Engineer: The surface this antibody Fv covers is a patch of loops, with neighbouring helices and strands, on an arsenate reductase family protein from the Terrabacteria group.

The target sequence is: MQFICYKRCSTCAKAKKFLDDNNIKYEYREIVEDIPTAKELKEIHKKSGKDIKKLFNTSGQKYRELNLKDKLKDMTDDEKYKLLSTDGILIKRPILLGDDFALLGFKEEEYKENLKIK

The starting design is: VH: EVQLVQSGAEVKKPGESLKISCKGSGYTSTSYWDGWVRQMPGKGLEWMGIIDNADGETRYSPSFQGQVTISADKSITTAYLQWSSLKASDTAMYYCARESPLIDFAYWGQGTLVTVSS VL: DIVMTQTPLSSPVTLGQPASISCRSSQSFPVSGGLSSVSWLQQRPGQPPRLLIYDVSKRASGVPDRFSGSGAGTDFTLKISRVEAEDVGVYYCMQTVATQDTFGGGTKVEIK

Co-folded model of the target and the binder:
Amino acid sequence: MQFICYKRCSTCAKAKKFLDDNNIKYEYREIVEDIPTAKELKEIHKKSGKDIKKLFNTSGQKYRELNLKDKLKDMTDDEKYKLLSTDGILIKRPILLGDDFALLGFKEEEYKENLKIK
Amino acid sequence: EVQLVQSGAEVKKPGESLKISCKGSGYTSTSYWDGWVRQMPGKGLEWMGIIDNADGETRYSPSFQGQVTISADKSITTAYLQWSSLKASDTAMYYCARESPLIDFAYWGQGTLVTVSS
Amino acid sequence: DIVMTQTPLSSPVTLGQPASISCRSSQSFPVSGGLSSVSWLQQRPGQPPRLLIYDVSKRASGVPDRFSGSGAGTDFTLKISRVEAEDVGVYYCMQTVATQDTFGGGTKVEIK
Repeated sequence: MQFICYKRCSTCAKAKKFLDDNNIKYEYREIVEDIPTAKELKEIHKKSGKDIKKLFNTSGQKYRELNLKDKLKDMTDDEKYKLLSTDGILIKRPILLGDDFALLGFKEEEYKENLKIK
Repeated sequence: EVQLVQSGAEVKKPGESLKISCKGSGYTSTSYWDGWVRQMPGKGLEWMGIIDNADGETRYSPSFQGQVTISADKSITTAYLQWSSLKASDTAMYYCARESPLIDFAYWGQGTLVTVSS
Repeated sequence: DIVMTQTPLSSPVTLGQPASISCRSSQSFPVSGGLSSVSWLQQRPGQPPRLLIYDVSKRASGVPDRFSGSGAGTDFTLKISRVEAEDVGVYYCMQTVATQDTFGGGTKVEIK
């Protein structure tokens, strides 16, 4: 199970604390130094069951600077995966990637359900 | 080789403004954080705050919130620490430090001595 | 505010003997496994700080293996297995959990 994070991200810190407090084992992956490939992002998207826009860090400065709110409308899914793979700052974090799921961001209820924690 | 070079020593009077700089070279990552650390004469290290080069977000120690301004110019890989009105108690050595996504504050500047004489 | 408390304040050591520096935090930190939580810095006389250990126990590049870090929860330790003359200086622990950074008060290592 991979835990994919941006260093100094407060949401990532909360998710990591939750995982560690519950003794969950994971492989840490730094999202900028070890960016998910377009192929990996397609798999993550499929496992998440979410709209592809949820893969983007929509509150991020680079998302705004690139005017992605307007530009994503004209892109295919494969073009979106490729774009995300060019810069980890664009990717929504944290990502908890298991065999049968990918959780985007941190919601404690989603973590409890998919990790079978009470 | 990564190097952080700080601006030279400053001698100022209370009430004057000051902006000191920290210029990085040899660093190839597009994501890094620049932190500022105060060391008063004969005292330990105090974390003042940090700027995220990737999104421009700044965070301050509560003791320094509203007392200084941290900024950066990404085009010349330079971070800044700024006072609008210096106090005699601002007399100290000021260090910049740079951290990467993988390693905390791996690189340190040589220090800038600021002397504020009443 | 997370407070990092170091002991001892001063550690005079005979050359070749071990030194041990303790750091206690006001909050419990998770065990290492990614995102940095506790780091150790060395400041030699007249020099800027230098990173020794990050993420509790990982040695920074170029740091000799006589330096080791350990700990969990609230208690963290830096050990120097055999103190050398170049190890004279002040050592600081630092927590970097998420967005909050704080330093310990420092421990001066000197040769007796």

Numbering runs sequentially along each chain. How do the two proteins meet?

Analyst: All the structures and binding effects here are computed, and would need experiments to confirm them. Target Arg8 forms salt bridges with heavy-chain Glu99 and light-chain Asp101, while target Lys7 pairs with heavy-chain Asp104. Heavy-chain Trp33 lies against target Tyr6, Lys7 and Arg8. Each step is compared with the working design, the best one so far.

Engineer: Would ordering light-chain T99D give me a better binder than I have now?

Analyst: No, the prediction is an equivalent binder. Threonine at this CDR-L3 position only grazes target Ser10, and aspartate does the same. The added charge finds no partner, and the working design keeps threonine.

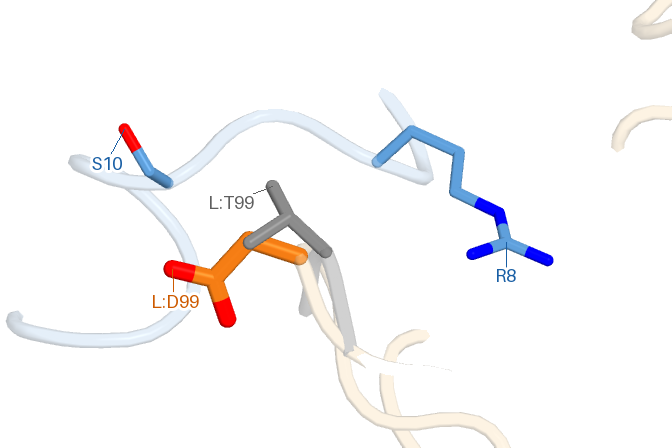
Light-chain T99D is shown near target Arg8 and Ser10, with the old side chain gray, the new one orange and target residues blue. Only one of the repeated predictions is pictured each time, with dashes for its possible hydrogen bonds; a bond that most other predictions lack is treated as absent in the text.

Engineer: Would heavy-chain E99W hurt the binder's grip on the target?

Analyst: Yes, it is predicted to weaken binding. This CDR-H3 glutamate forms a salt bridge with target Arg8, whereas the tryptophan variant cannot be placed reliably on the target. Trading a complementary charge for a bulky neutral ring is the likely cause, and the mutation is dropped.

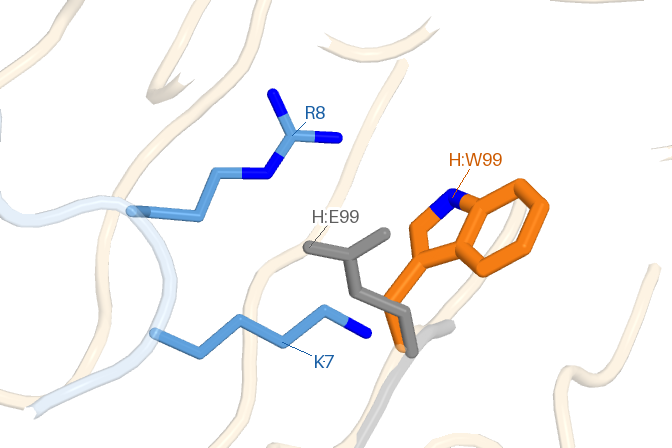
Heavy-chain E99W is laid onto the earlier design's pose beside target Lys7 and Arg8.

Engineer: Is the binder improved by heavy-chain S31F?

Analyst: It appears not; predicted binding worsens. The serine, in CDR-H1, brushes target Val32 and Ile89. Those hydrophobic neighbours might seem to invite phenylalanine, but the variant has no dependable binding arrangement. The ring may be too large for the space, and serine stays.

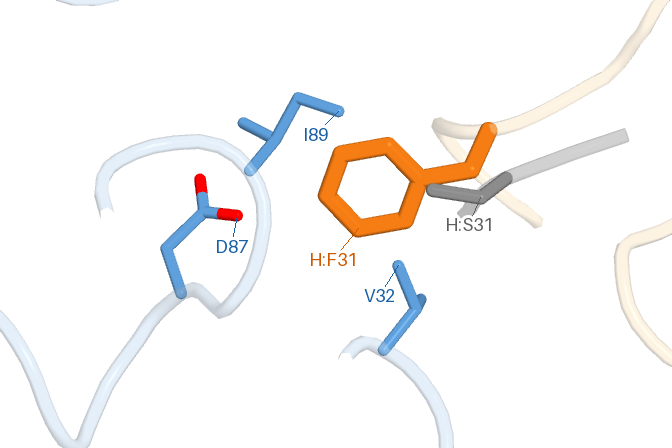
Heavy-chain S31F is shown with target Val32, Asp87 and Ile89.

Engineer: Would combining heavy-chain E99W with light-chain P30K/V31R give me a better binder?

Analyst: No, a worse one is expected. Besides removing the heavy-chain Glu99 bridge to target Arg8, this alters CDR-L1, where light-chain Pro30 rests on target Asp20 and light-chain Val31 skims target Lys16 and Asp20. The variant's placement is too uncertain to show whether either new positive charge reaches that aspartate. Heavy-chain E99W is unfavorable alone, so the light-chain pair cannot be judged separately. None is kept.

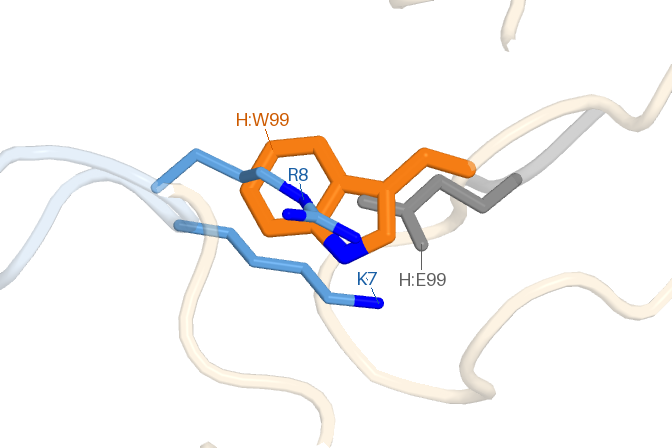
Heavy-chain E99W from the combined variant is laid onto the earlier design's pose near target Lys7 and Arg8.

Engineer: Would light-chain G33W loosen the grip?

Analyst: Yes, modelled binding weakens. This CDR-L1 glycine makes only glancing contact with target Lys16 and Tyr28, and with tryptophan no trustworthy pose emerges. The loop may need glycine's backbone freedom or its small size, so the working design is unchanged.

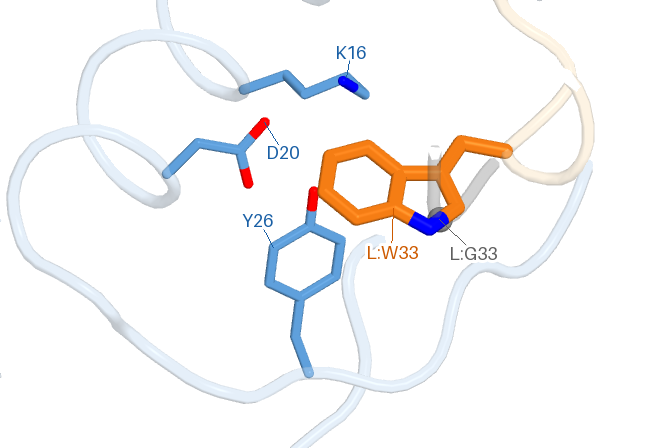
Light-chain G33W is shown with target Lys16, Asp20 and Tyr26.

Engineer: Does heavy-chain A106L improve the binder?

Analyst: It appears not; the prediction stays about level. Although the position is in CDR-H3, neither alanine nor leucine keeps steady contact with the target, so the extra hydrophobic surface presumably has nothing there to cover. Alanine stays.

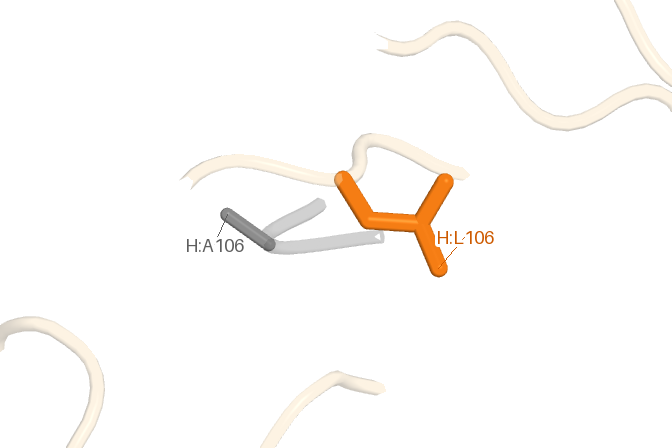
Heavy-chain A106L is shown with no target residue close enough to draw.

Engineer: Would ordering heavy-chain E99D get me a better binder?

Analyst: Yes, a better binder is predicted. Glutamate bridges to target Arg8 alone, while aspartate bridges to both Lys7 and Arg8. The charge is the same but the side chain is one carbon shorter, which seems to place it where the neighbouring basic residues can share it. This becomes the working design.

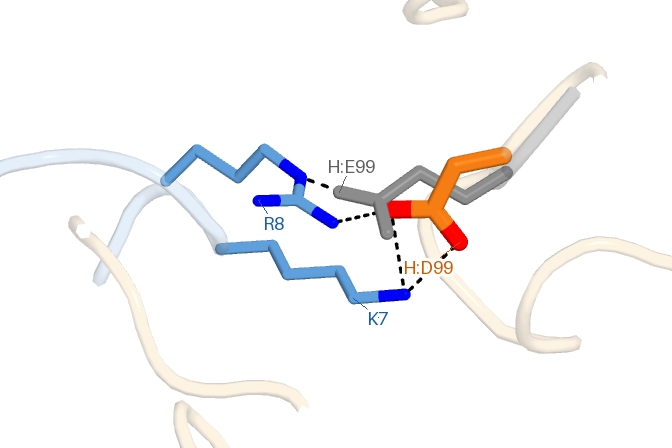
Heavy-chain E99D is shown with target Lys7 and Arg8.

Engineer: Would heavy-chain S100W hurt its hold on the target?

Analyst: Yes, binding is computed to weaken. Serine and tryptophan both hydrogen-bond to target Lys7 through the CDR-H3 backbone, so the contacts don't explain the loss. The working design keeps serine.

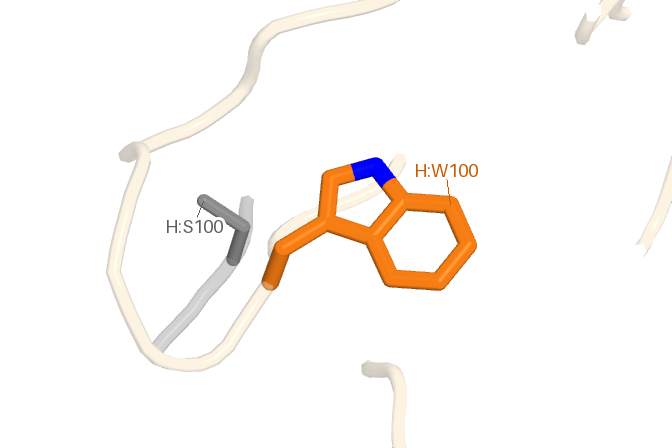
Heavy-chain S100W is shown with no target residue near enough to draw.

Engineer: Is the binder improved by light-chain L35W?

Analyst: Apparently not; predicted binding is about the same. Leucine in CDR-L1 nestles against target Cys5, Lys7, Cys12, Lys16 and Tyr28. Tryptophan covers nearly the same patch, exchanging Cys12 for Ala13, while light-chain Thr99 loses its packing against target Ser10. The larger ring seems to rearrange contact without a net gain, so leucine stays.

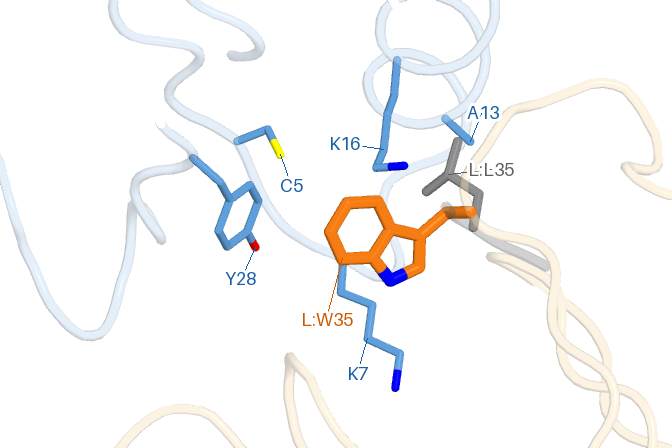
Light-chain L35W is shown with target Cys5, Lys7, Ala13, Lys16 and Tyr28, with the old binder laid onto the new pose.

Engineer: Would heavy-chain L102N give me a better binder than the working design?

Analyst: No, an equivalent one is expected. This CDR-H3 leucine leans on target Glu33. Asparagine keeps that contact and adds a hydrogen bond to it, but such a bond may only repay the cost of taking polar groups away from water. The mutation is not carried forward.

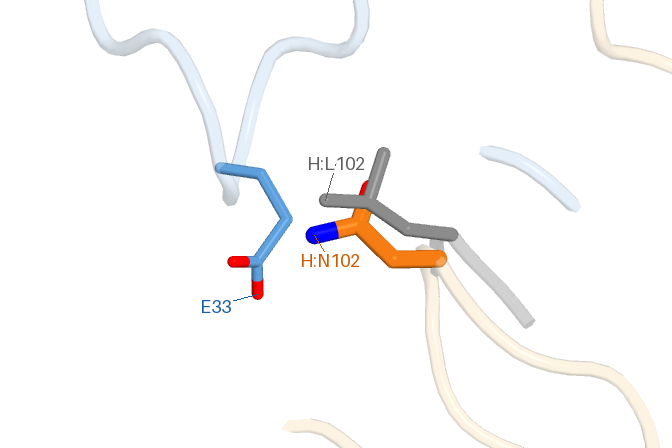
Heavy-chain L102N is shown beside target Glu33.

Engineer: Would heavy-chain P101N with light-chain G34V/A98W hurt the grip?

Analyst: Yes, predicted binding is far weaker. In the working design, heavy-chain Pro101 sits against target Glu30 and Glu33, light-chain Gly34 grazes target Tyr28, and light-chain Ala98 rests on target Arg8. The variant has no reliable pose. Losing proline's rigidity, restricting the glycine position or crowding the arginine could each contribute, but this step cannot separate them. All are dropped.

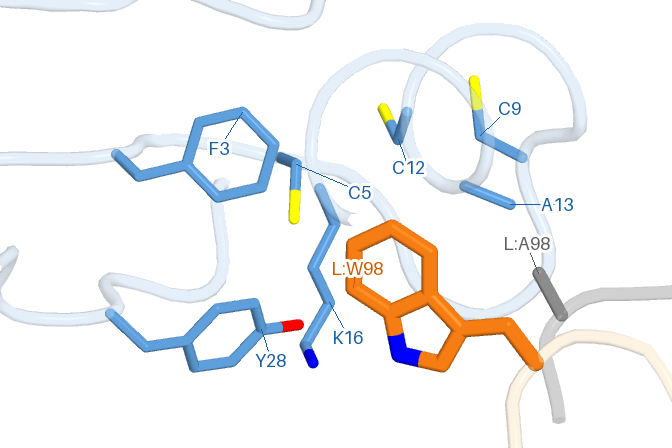
Light-chain A98W is shown with target residues including Cys5, Cys9, Cys12, Lys16 and Tyr28.

Engineer: Is the binder improved by heavy-chain S31A/R59W with light-chain S32T?

Analyst: It appears so in the predictions. Heavy-chain Ala31 lies against target Val32, as the serine does by this point. In CDR-H2, heavy-chain Arg59's hydrogen bond to the backbone of target Arg8 gives way to tryptophan packing against that residue. An aromatic face suits arginine, and the swap also removes a positive charge near a basic patch.

Light-chain Ser32 has no lasting target contact, whereas threonine hydrogen-bonds to target Tyr26 and touches Tyr28. Elsewhere, light-chain Ala98 trades packing against target Arg8 for a hydrogen bond from its own backbone, and light-chain Thr99 loses its packing with target Ser10. No single mutation can take the credit, and all three enter the working design.

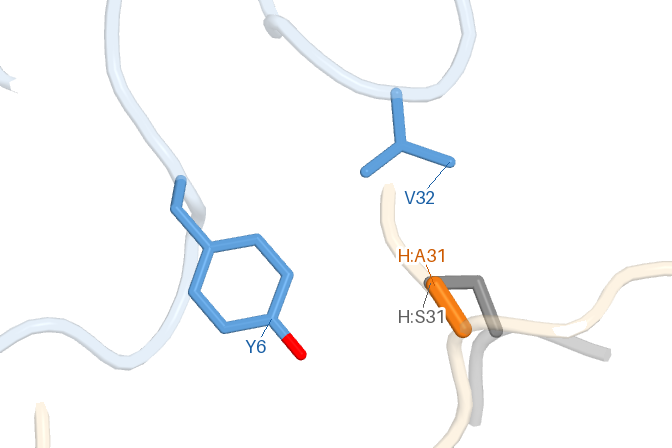
Heavy-chain S31A is shown with target Tyr6 and Val32.

Engineer: Would ordering heavy-chain S29N give me a better binder?

Analyst: No, it is modelled as equivalent. The CDR-H1 serine lightly touches target Val32 and Glu33, and asparagine forms a hydrogen bond to Glu33. As with heavy-chain L102N, a new bond to this glutamate brings no clear benefit, perhaps because water competes for it. Serine stays.

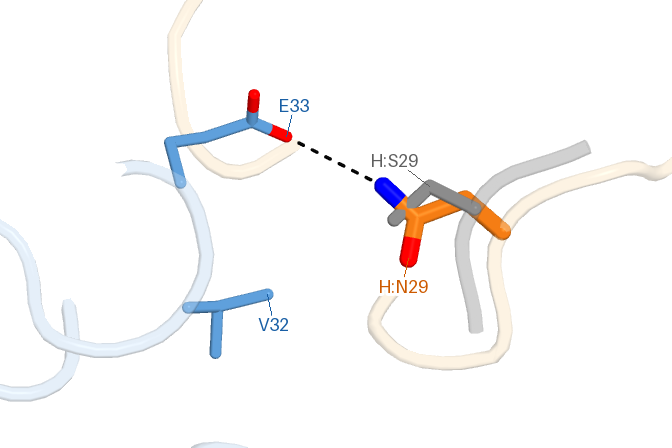
Heavy-chain S29N is shown with target Val32 and Glu33.

Engineer: Would heavy-chain D55E weaken the hold?

Analyst: No, it is predicted to improve it. Aspartate in CDR-H2 only just reaches target Gln61. Glutamate forms a salt bridge with target Arg93 and hydrogen-bonds to target Asn57 and the backbone of Gln61, so the extra carbon apparently brings the charge within range. Heavy-chain Ser29 also gains a hydrogen bond to target Glu33, and heavy-chain Pro101 gains contact with target Val32. The mutation joins the working design.

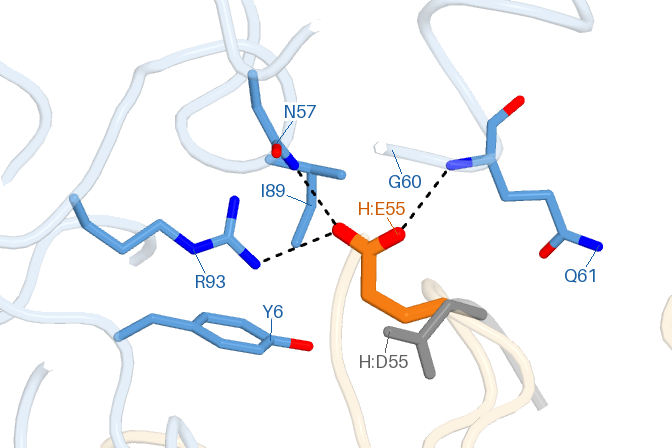
Heavy-chain D55E is shown with target residues including Asn57, Gln61 and Arg93.

Engineer: Does heavy-chain L102R improve the binder?

Analyst: It appears not; computed binding hardly moves. Leucine's packing against target Glu30 and Glu33 is replaced by a salt bridge to Glu33. Heavy-chain Lys74 gains a hydrogen bond to target Gln61, and light-chain Val31 picks up target Lys16 and Asp20, while heavy-chain Pro101 loses target Val32. The gains and losses may cancel, and leucine stays.

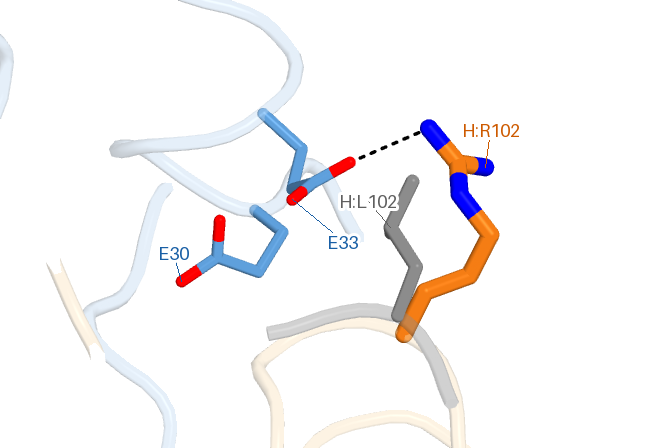
Heavy-chain L102R is shown with target Glu30 and Glu33.

Engineer: Would ordering heavy-chain D52M/P101Q/I103V give me a better binder?

Analyst: No, a far worse one is predicted. Heavy-chain Met52 still lies against target Tyr6 but lacks aspartate's hydrogen bond to it. Heavy-chain Gln101 keeps proline's contact with target Glu30 and Glu33 and bonds to the backbone of Lys7, but loses Val32. Heavy-chain Val103 gives up isoleucine's faint contact with target Lys7.

Heavy-chain Ala54 also loses target Ile89, and heavy-chain Glu55 exchanges its bonds to target Asn57 and Arg93 for contacts with Gly60, Gln61 and the backbone of Lys62. That suggests CDR-H2 has shifted, though no one mutation can be blamed. None is kept.

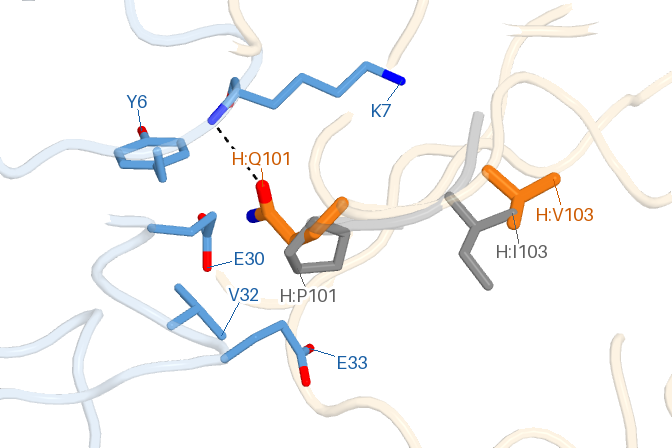
Heavy-chain P101Q/I103V is shown with target Tyr6, Lys7, Glu30, Val32 and Glu33.

Engineer: Which design is best overall?

Analyst: The one carrying heavy-chain S31A/D55E/R59W/E99D and light-chain S32T. It is predicted to bind far better than the starting design, and its interface is modelled with confidence.

Its sequence is: VH: EVQLVQSGAEVKKPGESLKISCKGSGYTSTAYWDGWVRQMPGKGLEWMGIIDNAEGETWYSPSFQGQVTISADKSITTAYLQWSSLKASDTAMYYCARDSPLIDFAYWGQGTLVTVSS VL: DIVMTQTPLSSPVTLGQPASISCRSSQSFPVTGGLSSVSWLQQRPGQPPRLLIYDVSKRASGVPDRFSGSGAGTDFTLKISRVEAEDVGVYYCMQTVATQDTFGGGTKVEIK

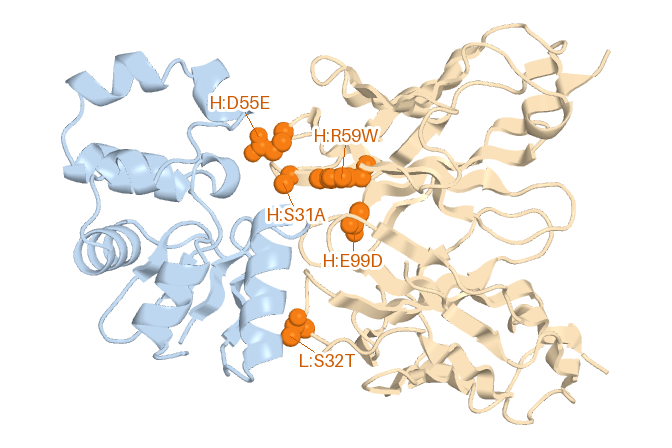
The whole final complex is shown with the target pale blue, the binder pale orange and the side chains that differ from the start as orange spheres.

Engineer: What does this target want from a binder?

Analyst: The predictions favor well-placed acids around target Lys7 and Arg8, supplied by heavy-chain Asp99 and Asp104 and light-chain Asp101, with packing from heavy-chain Trp33, Ile50 and Trp59. Length matters as well as charge: the shorter aspartate is preferred at heavy-chain 99, and the longer glutamate at heavy-chain 55, where it reaches target Asn57 and Arg93. Heavy-chain Ala31 and Trp59 and light-chain Thr32 are supported only as a set.

They also favor keeping heavy-chain Asp52 against target Tyr6 and heavy-chain Pro101 against target Glu30, Val32 and Glu33, though that evidence comes from combined mutations. Light-chain 35 accepts either leucine or tryptophan on the patch around target Cys5 and Tyr28, and mutations that add a polar bond to target Glu33 bring no clear predicted gain. What they argue against is a large aromatic side chain at heavy-chain 31, 99 or 100, or at light-chain 33.